Reading a minibinder interface, one variant at a time

The target is an SRPBCC domain-containing protein from Hyphomicrobiales. Its site combines a helix running through target H130, N136 and H140, strands carrying M63, R70 and W89, and a loop containing P40 and F41.

Target sequence: MVRGDTTGQIVQVRRRVRATAEQIFDLWTKPDLMVRWMSPFPGAVDCKASCDLRPDGTFSLVMSSEQSSREVSGTYVLIDRPRKLVFTWIGPLTNDVNTLVTVELDPRGDETDLVLTHERLPTSAIVEGHTRGWGNILDHLAEVVSIR

The binder is a helical, 68-residue minibinder: SAFRRFFREFLRRYRERFGEELSREDVRDARAFLREFLFWFGDGREDDEEFYLELALDLFRRWLERRR

This is the structural model for those sequences.
């Protein structure tokens, strides 16, 4: 028994979003839609996305400017449209540790409760960074779906 | 905090480089921008701070100009 191996940390971010679960699921799984809300500042930071949306399929997000780029990638673990998506998340942002993200969508009339859970993050500093980062990113998702 | 220090320096350099101060609304946007910028591009290393400050200024300025 390994004592004190709770090095994995958990991020949980919740939002009520004015969109259907199907719309939100598409925002997470269609490259042309992913780039609209994952990049916080279109025109200043380019976002390129690719998805092979199937079990064990891969995805990639590349955020870039003329001087710098950052890639995050992963593999789909569970695809339960429109209620649940589970995928791995790895890149410089995780110190190249393979981590796990779960997105759960629970319809509430014309809105949806979105819960994002991010596990296996290697340090408390990275947990804090991802908590703030996911919060901001999900606020952008909520704003994108509110535009008529 | 490290973020608060980075943000103060960002605002100071913005004024010096572009010769203008950000409006109250633009300061709020700059704060949100910098939190996401550091999430995607920051690695916490202090020896790269100058590079990231200049990159952040360039990206934020381009973003503001596109909105207008």
């Amino acid at each position: 028994m390994v004592r004190g191996d709770t090095t994995g940390q958990i991020v949980q971010v919740r939002r009520r979003v004015r969109a259907t679960a199907e719309q939100i699921f598409d925002l997470w799984t269609k490259p042309d839609l992913m780039v609209r809300w994952m990049s916080p500042f279109p025109g200043a930071v380019d976002c390129k996305a690719s998805c092979d949306l199937r079990p064990d399929g891969t995805f990639s997000l590349v955020m870039s400017s003329e001087q710098s780029s950052r890639e995050v990638s992963g593999t789909y673990v569970l695809i339960d449209r429109p209620r649940k998506l589970v995928f791995t998340w790895i890149g410089p942002l995780t110190n190249d540790v393979n981590t796990l993200v779960t997105v759960e969508l629970d319809p509430r009339g014309d809105e949806t409760d979105l819960v994002l859970t991010h596990e296996r993050l290697p340090t408390s500093a990275i947990v804090e960074g991802h908590t703030r980062g996911w919060g901001n990113i999900l606020d952008h998702l909520a704003e994108v779906v509110s535009i008529r | 905090s490290a973020f608060r220090r980075f943000f103060r320096e960002f605002l100071r350099r913005y004024r010096e480089r572009f010769g203008e101060e950000l409006s109250r609304e633009d300061v709020r946007d700059a704060r949100a921008f910098l939190r996401e910028f550091l999430f995607w591009f920051g690695d916490g290393r202090e020896d790269d701070e100058e590079f990231y400050l200049e990159l952040a200024l360039d990206l934020f300025r381009r973003w503001l100009e596109r909105r207008r």

All structures and binding effects here are computed and still await experimental confirmation. Each variant is built from and compared with the template, the best design so far. Residues belong to the binder unless marked as the target's.

1. Problem: Can I order L55K without worrying about losing binding? Solution: Yes, predicted binding improves. On helix 3, L55 rests against target Q67, whereas lysine finds no lasting partner. The benefit may be indirect: the backbones of A32 and W40 gain hydrogen bonds to target N136 and R70, though Y52 loses one. L55K enters the template.

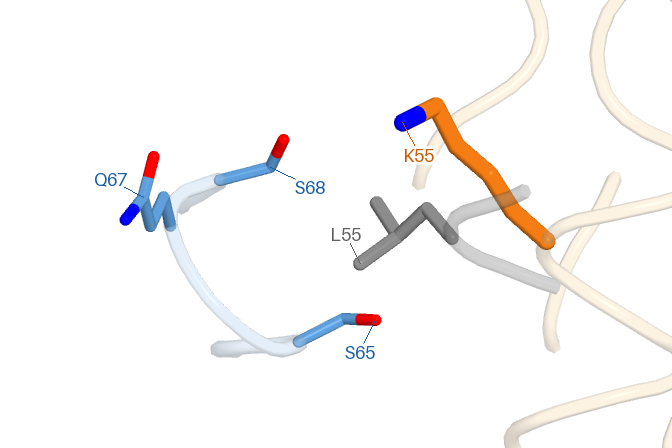
L55K near target S65, Q67 and S68, with the old side chain gray, the new one orange and target residues blue. Here and below, any dashes link polar atoms that lie close in one sampled model; some don't hold up in repeat predictions, and the text doesn't count them.

2. Problem: Is the D43A variant worth pursuing for binding? Solution: No, it is predicted to bind far worse, with no reliable placement on the target. D43 sits in the loop after helix 2 and makes no stable target contact, so the contacts leave this unexplained.

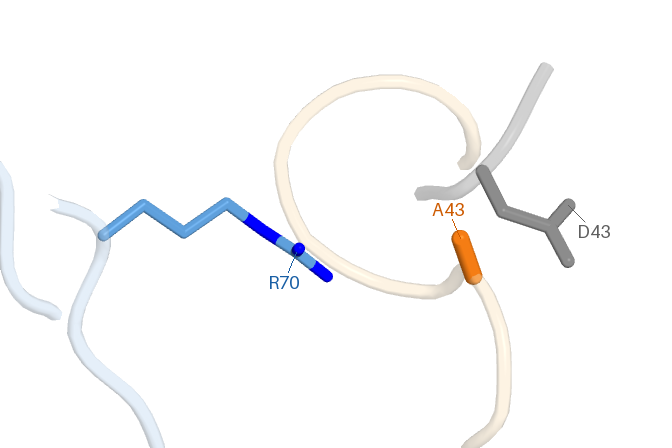
D43A beside target R70.

3. Problem: Would D29V, E36T, W40Y and F41V together be a step backward? Solution: Yes, predicted binding worsens sharply, and no convincing complex forms. All four lie on helix 2. W40 lies against target M63, V72, W89 and L93, and F41 covers the strand around target R70. Shrinking both may leave hydrophobic surface unfilled, but no single change can be blamed.

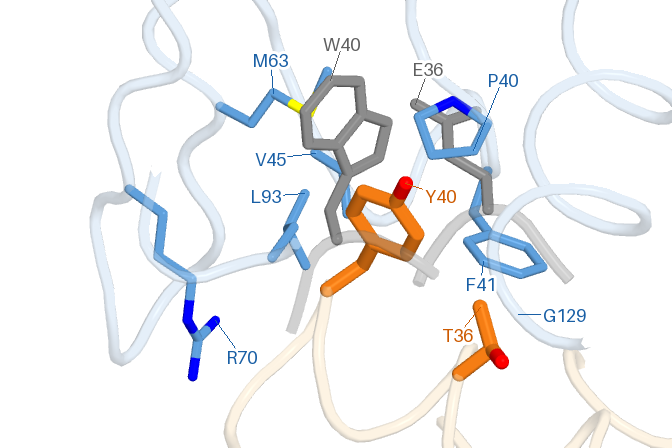
W40Y and E36T among target P40, F41, M63, R70 and L93.

4. Problem: Do F33M, F39H, F41H and L59F together impair binding? Solution: Yes, severely in the prediction, which cannot settle on a pose. F33 and L59 both touch target A44, while F39 meets target L93, G133 and I137. Polar histidines may be poor substitutes for the rings at 39 and 41, though their share is unknown.

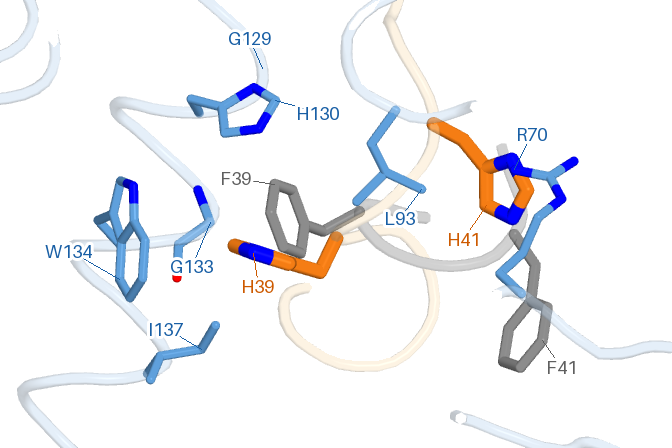
F41H and F39H, overlaid on the template's pose, near target R70, L93 and I137.

5. Problem: Is F39N something I'd regret ordering? Solution: Probably; modelled binding gets much worse, and the binder's placement becomes uncertain. F39 lies flat against the target helix at G129 and G133, where glycines leave room for a ring. A small, polar asparagine presumably cannot fill that space.

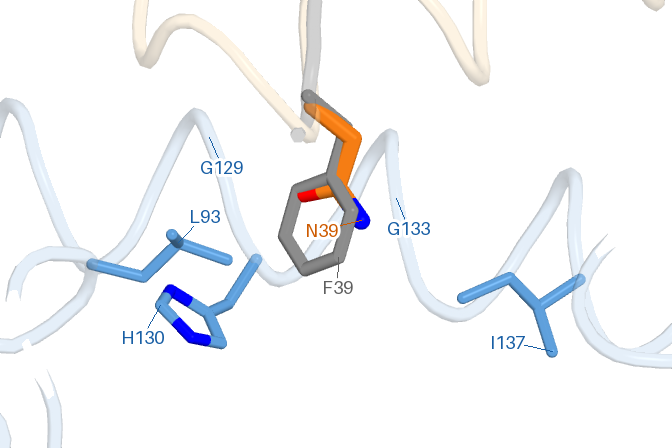
F39N, overlaid on the template's pose, near target L93, G129, G133 and I137.

6. Problem: Is A32W expected to increase affinity? Solution: No; a large decrease is expected, with no dependable pose. On helix 2, A32 tucks against target F41 while its backbone hydrogen-bonds to target N136. Tryptophan is probably too bulky for so close an approach.

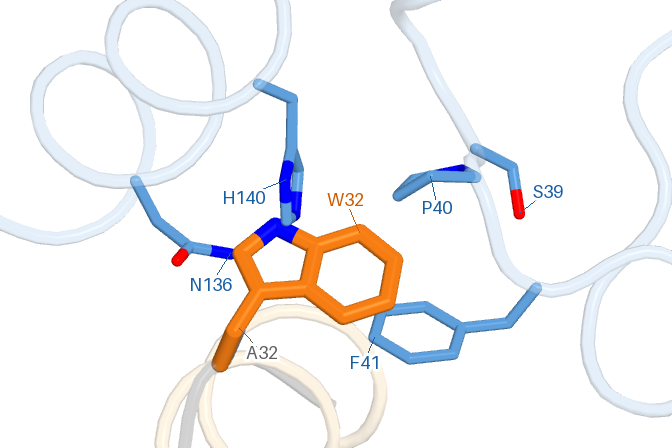
A32W, overlaid on the template's pose, near target P40, F41 and N136.

7. Problem: Can I order E36V without risking binding? Solution: Yes, the model says binding should improve. E36, on helix 2, hydrogen-bonds to target S39 and touches target F41. Valine instead nestles against target S39, P40 and H140, plausibly sparing the cost of burying a charge. The binder shifts, bringing R35 against target D139. The template takes on E36V.

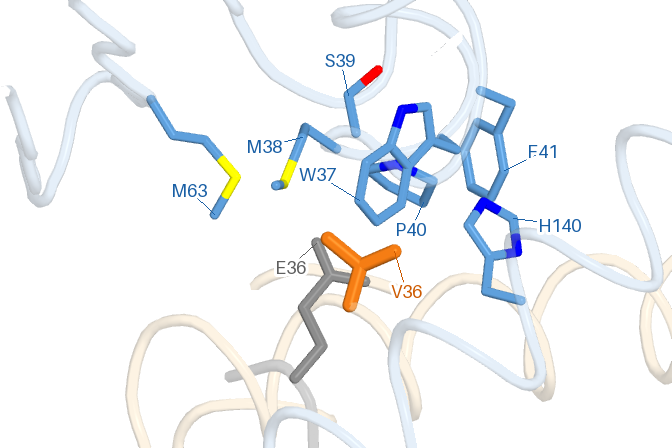
E36V among target S39, P40, F41 and H140.

8. Problem: Is the variant with F33W, R35A, V36L and L38P worth pursuing? Solution: No, computed binding is far worse, and no trustworthy pose emerges. It removes the R35 salt bridge to target D139, enlarges two residues touching target P40, and puts a proline inside helix 2. Any of these could be responsible.

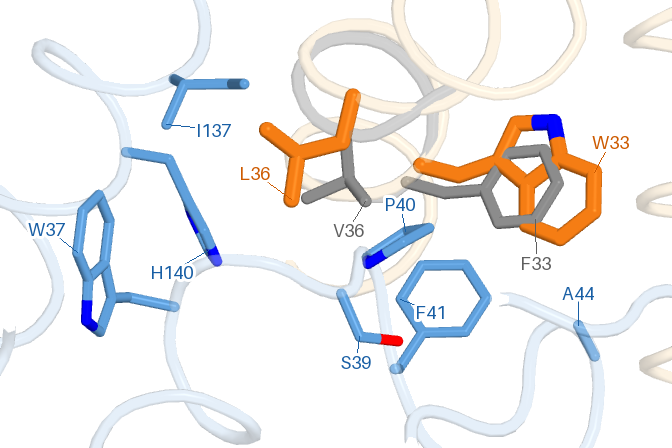
V36L and F33W near target S39, P40 and H140.

9. Problem: Would F3R be a step backward for this binder? Solution: Yes, predicted binding worsens. F3, on helix 1, only grazes target N136. Arginine hydrogen-bonds to it and pairs with target D139, but approaches the positive target R15. Meanwhile R35 swaps target D139 for E143, so the newcomer may simply compete for an existing partner.

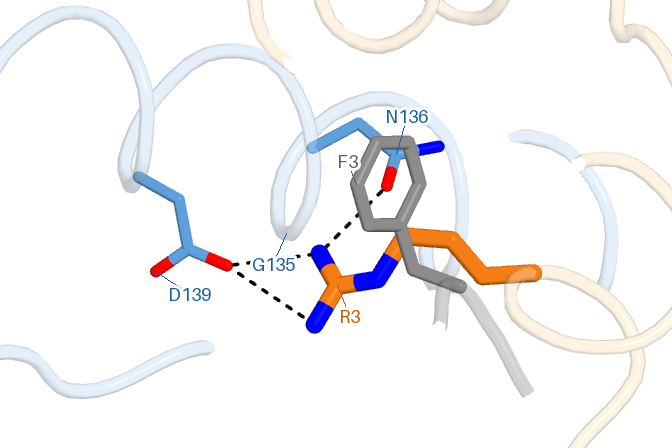
F3R near target N136 and D139.

10. Problem: Do F39M and F41D together impair binding? Solution: Yes, modelled binding is badly impaired, with no credible pose. In this template F39 sits among target M38, W89, G133, W134 and I137, and F41 leans on target S68 and R70. Losing both rings probably costs too much packing, although the two effects cannot be separated.

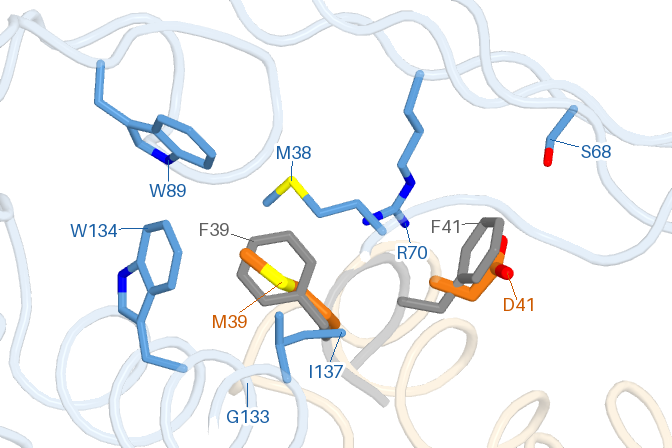
F39M and F41D near target M38, R70, W89 and W134.

11. Problem: Would I regret ordering F41E? Solution: Probably; predicted binding gets worse. Glutamate forms a salt bridge with target R70, but gives up the ring's packing against target S68 and R70. An exposed charge pair seems to be worth less here than broad surface contact.

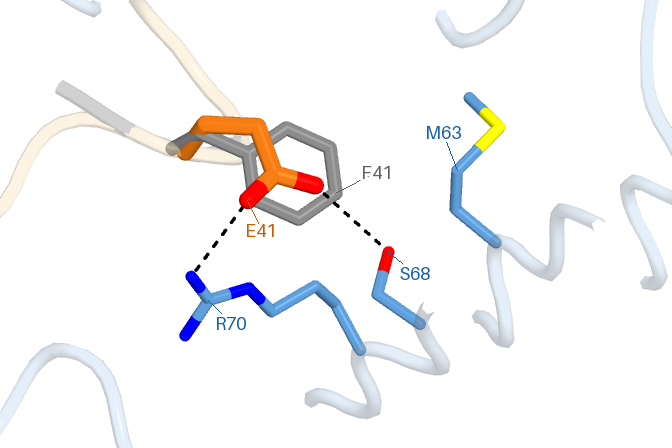
F41E near target M63, S68 and R70.

12. Problem: Is F33I expected to increase affinity? Solution: No; a decrease is expected. F33 rests on target P40, whereas isoleucine touches target F41 and A44, and W40 stops packing against target R70. A flat ring may suit the proline better than a branched side chain does.

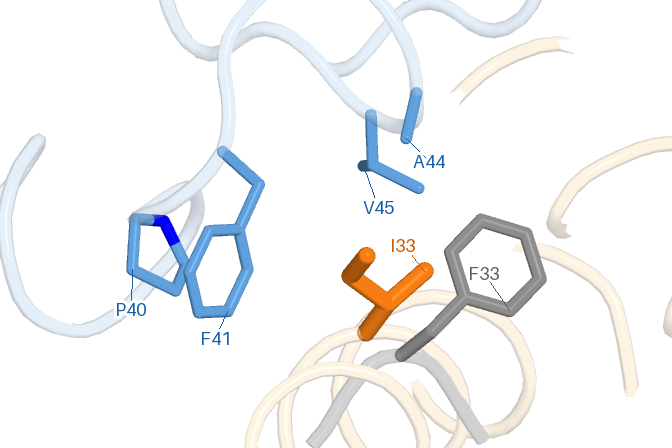
F33I near target P40, F41 and A44.

13. Problem: Can I safely order D29E, A32R, L38A and L59I together? Solution: No, binding is predicted to drop. E29 still touches target F41, and I59 reaches target A44 and V45. However, R32 gives up alanine's contact with target F41, A38 touches nothing consistently, and R35 loses its bridge to target D139. These losses may outweigh the gains, with no culprit isolated.

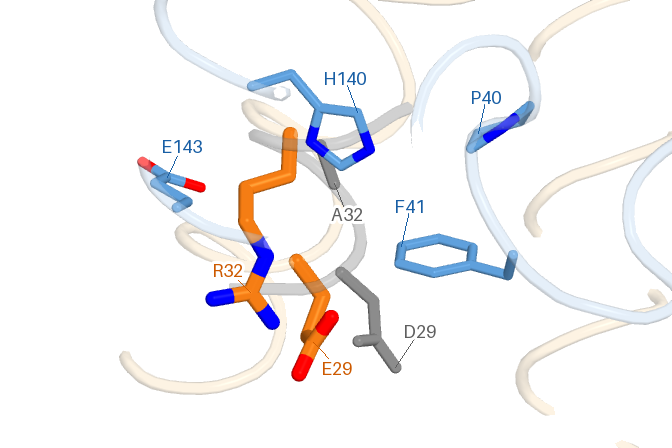
A32R and D29E near target P40, F41 and E143.

14. Problem: Is the F39Y variant worth pursuing? Solution: No, it is modelled to bind far worse, without a settled pose. Tyrosine adds just a hydroxyl to the ring enclosed by target M38, W89, W134 and I137. Taken with F39N, this suggests a snug pocket that rejects polar groups.

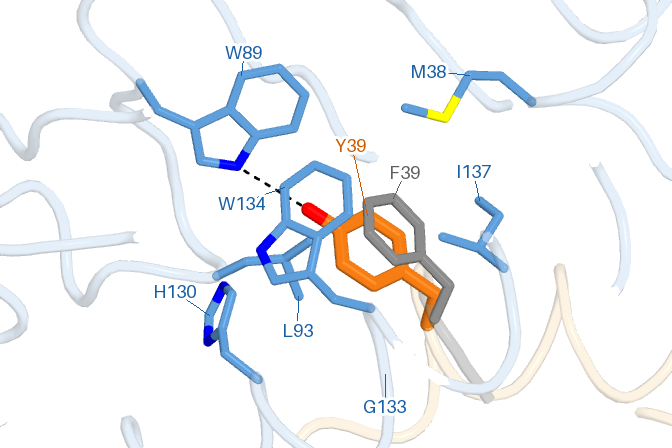
F39Y among target M38, W89, W134 and I137.

15. Problem: Would R35Y set this binder back? Solution: Yes, computed binding worsens. Tyrosine lies against the same target residues, N136, D139 and H140, but cannot form a salt bridge with D139. That charge pairing appears to matter, even though R31 gains a bridge to target E143.

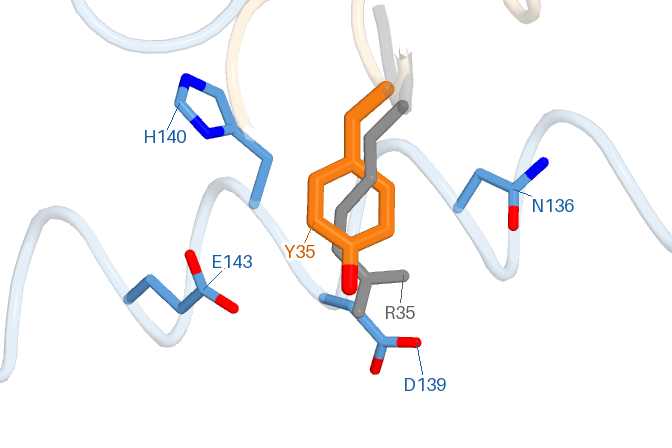
R35Y beside target N136, D139 and H140.

16. Problem: Does F3Y impair binding? Solution: Yes, predicted binding is impaired. Either ring merely brushes target N136, so local contacts offer no explanation. Elsewhere, D29 and F33 lose their hold on target F41 and P40, respectively.

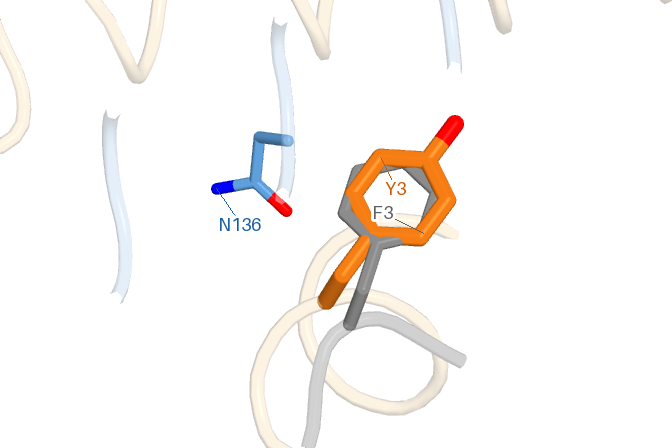
F3Y beside target N136.

17. Problem: Is D29L with D43A something I'd regret ordering? Solution: No, predicted binding improves. Leucine keeps the contact with target F41 and probably suits that ring better than aspartate. A43 lightly touches target L93, G129 and H130, and E46 pairs with target R132. D43A alone fared badly in variant 2, so the shifted pose or D29L may change its effect. Both changes join the template.

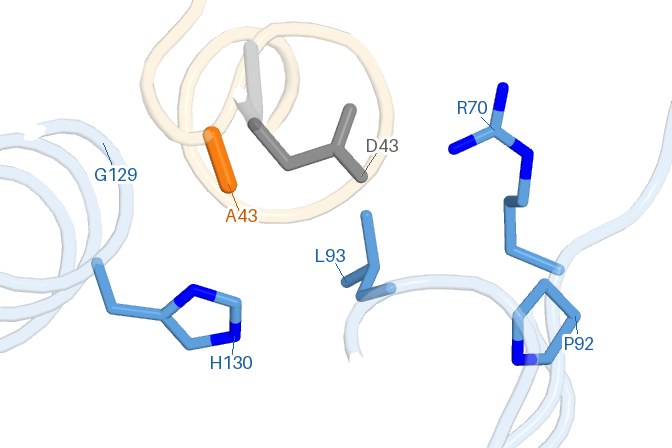
D43A near target L93, G129 and H130.

18. Problem: Is A32S expected to increase affinity? Solution: No; essentially no change is expected. Serine touches target P40 just as alanine does, consistent with a position that accepts small residues. A43 gains hydrogen bonds to target H130, while E46 loses its bridge to target R132. The template keeps A32.

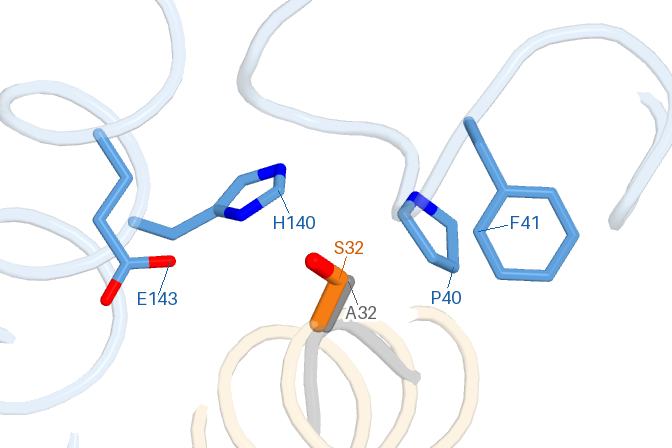
A32S near target P40, F41 and H140.

19. Problem: Can I order L38I, R45V, F51E and Y52E without losing binding? Solution: Yes, modelled binding improves. Where L38 only grazed target N136, isoleucine packs against target R132 and N136. On helix 3, E52 replaces a tyrosine with no lasting contact and takes over from E46 in pairing with target R132. Positions 45 and 51 make no stable target contact before or after. Credit cannot be divided, and all four are kept.

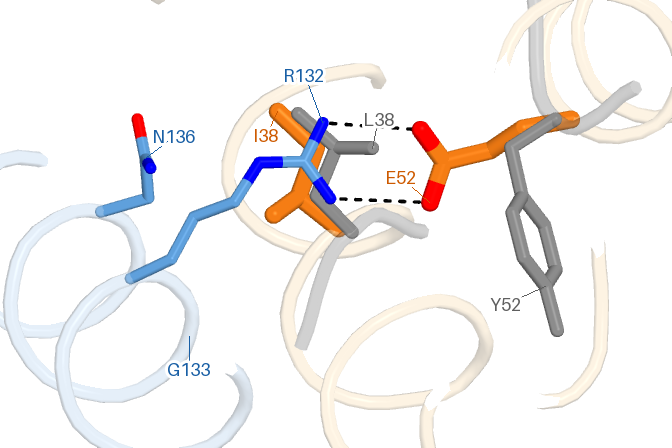
L38I and Y52E near target R132, G133 and N136.

Variant 19 is the best design overall, predicted to bind far better than the start, with a confidently modelled interface. It carries D29L, E36V, L38I, D43A, R45V, F51E, Y52E and L55K.

Final sequence: SAFRRFFREFLRRYRERFGEELSREDVRLARAFLRVFIFWFGAGVEDDEEEELEKALDLFRRWLERRR

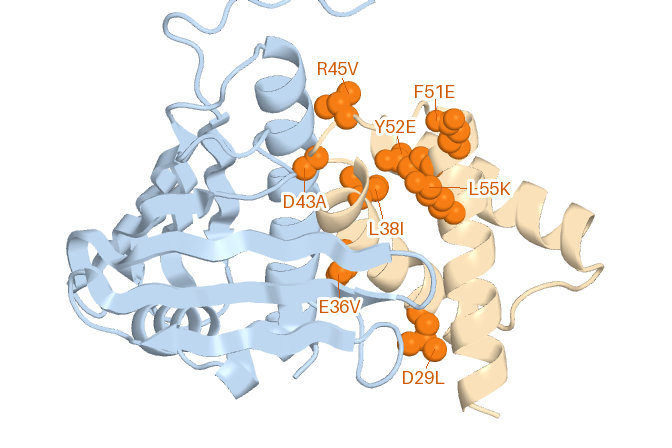
The final complex, with the target pale blue, the binder pale orange and side chains that differ from the start as orange spheres.

The predictions favor an interface carried by helix 2. At its center are phenylalanine at 39 in the pocket by target W89 and W134, and phenylalanine at 41 against target R70. W40, against target M63 and V72, stays throughout, though it is never changed alone. Near target P40, the predictions favor phenylalanine at 33, valine at 36 and a small residue at 32.

At the edges, they favor complementary charge, especially arginine at 35 facing target D139. Glutamate at 52 facing target R132, leucine at 29 and isoleucine at 38 also fit, but are supported only in combination. They disfavor polar groups at 39, bulk at 32, an acid at 41, and arginine or tyrosine at 3. A new salt bridge alone is no promise of better predicted binding.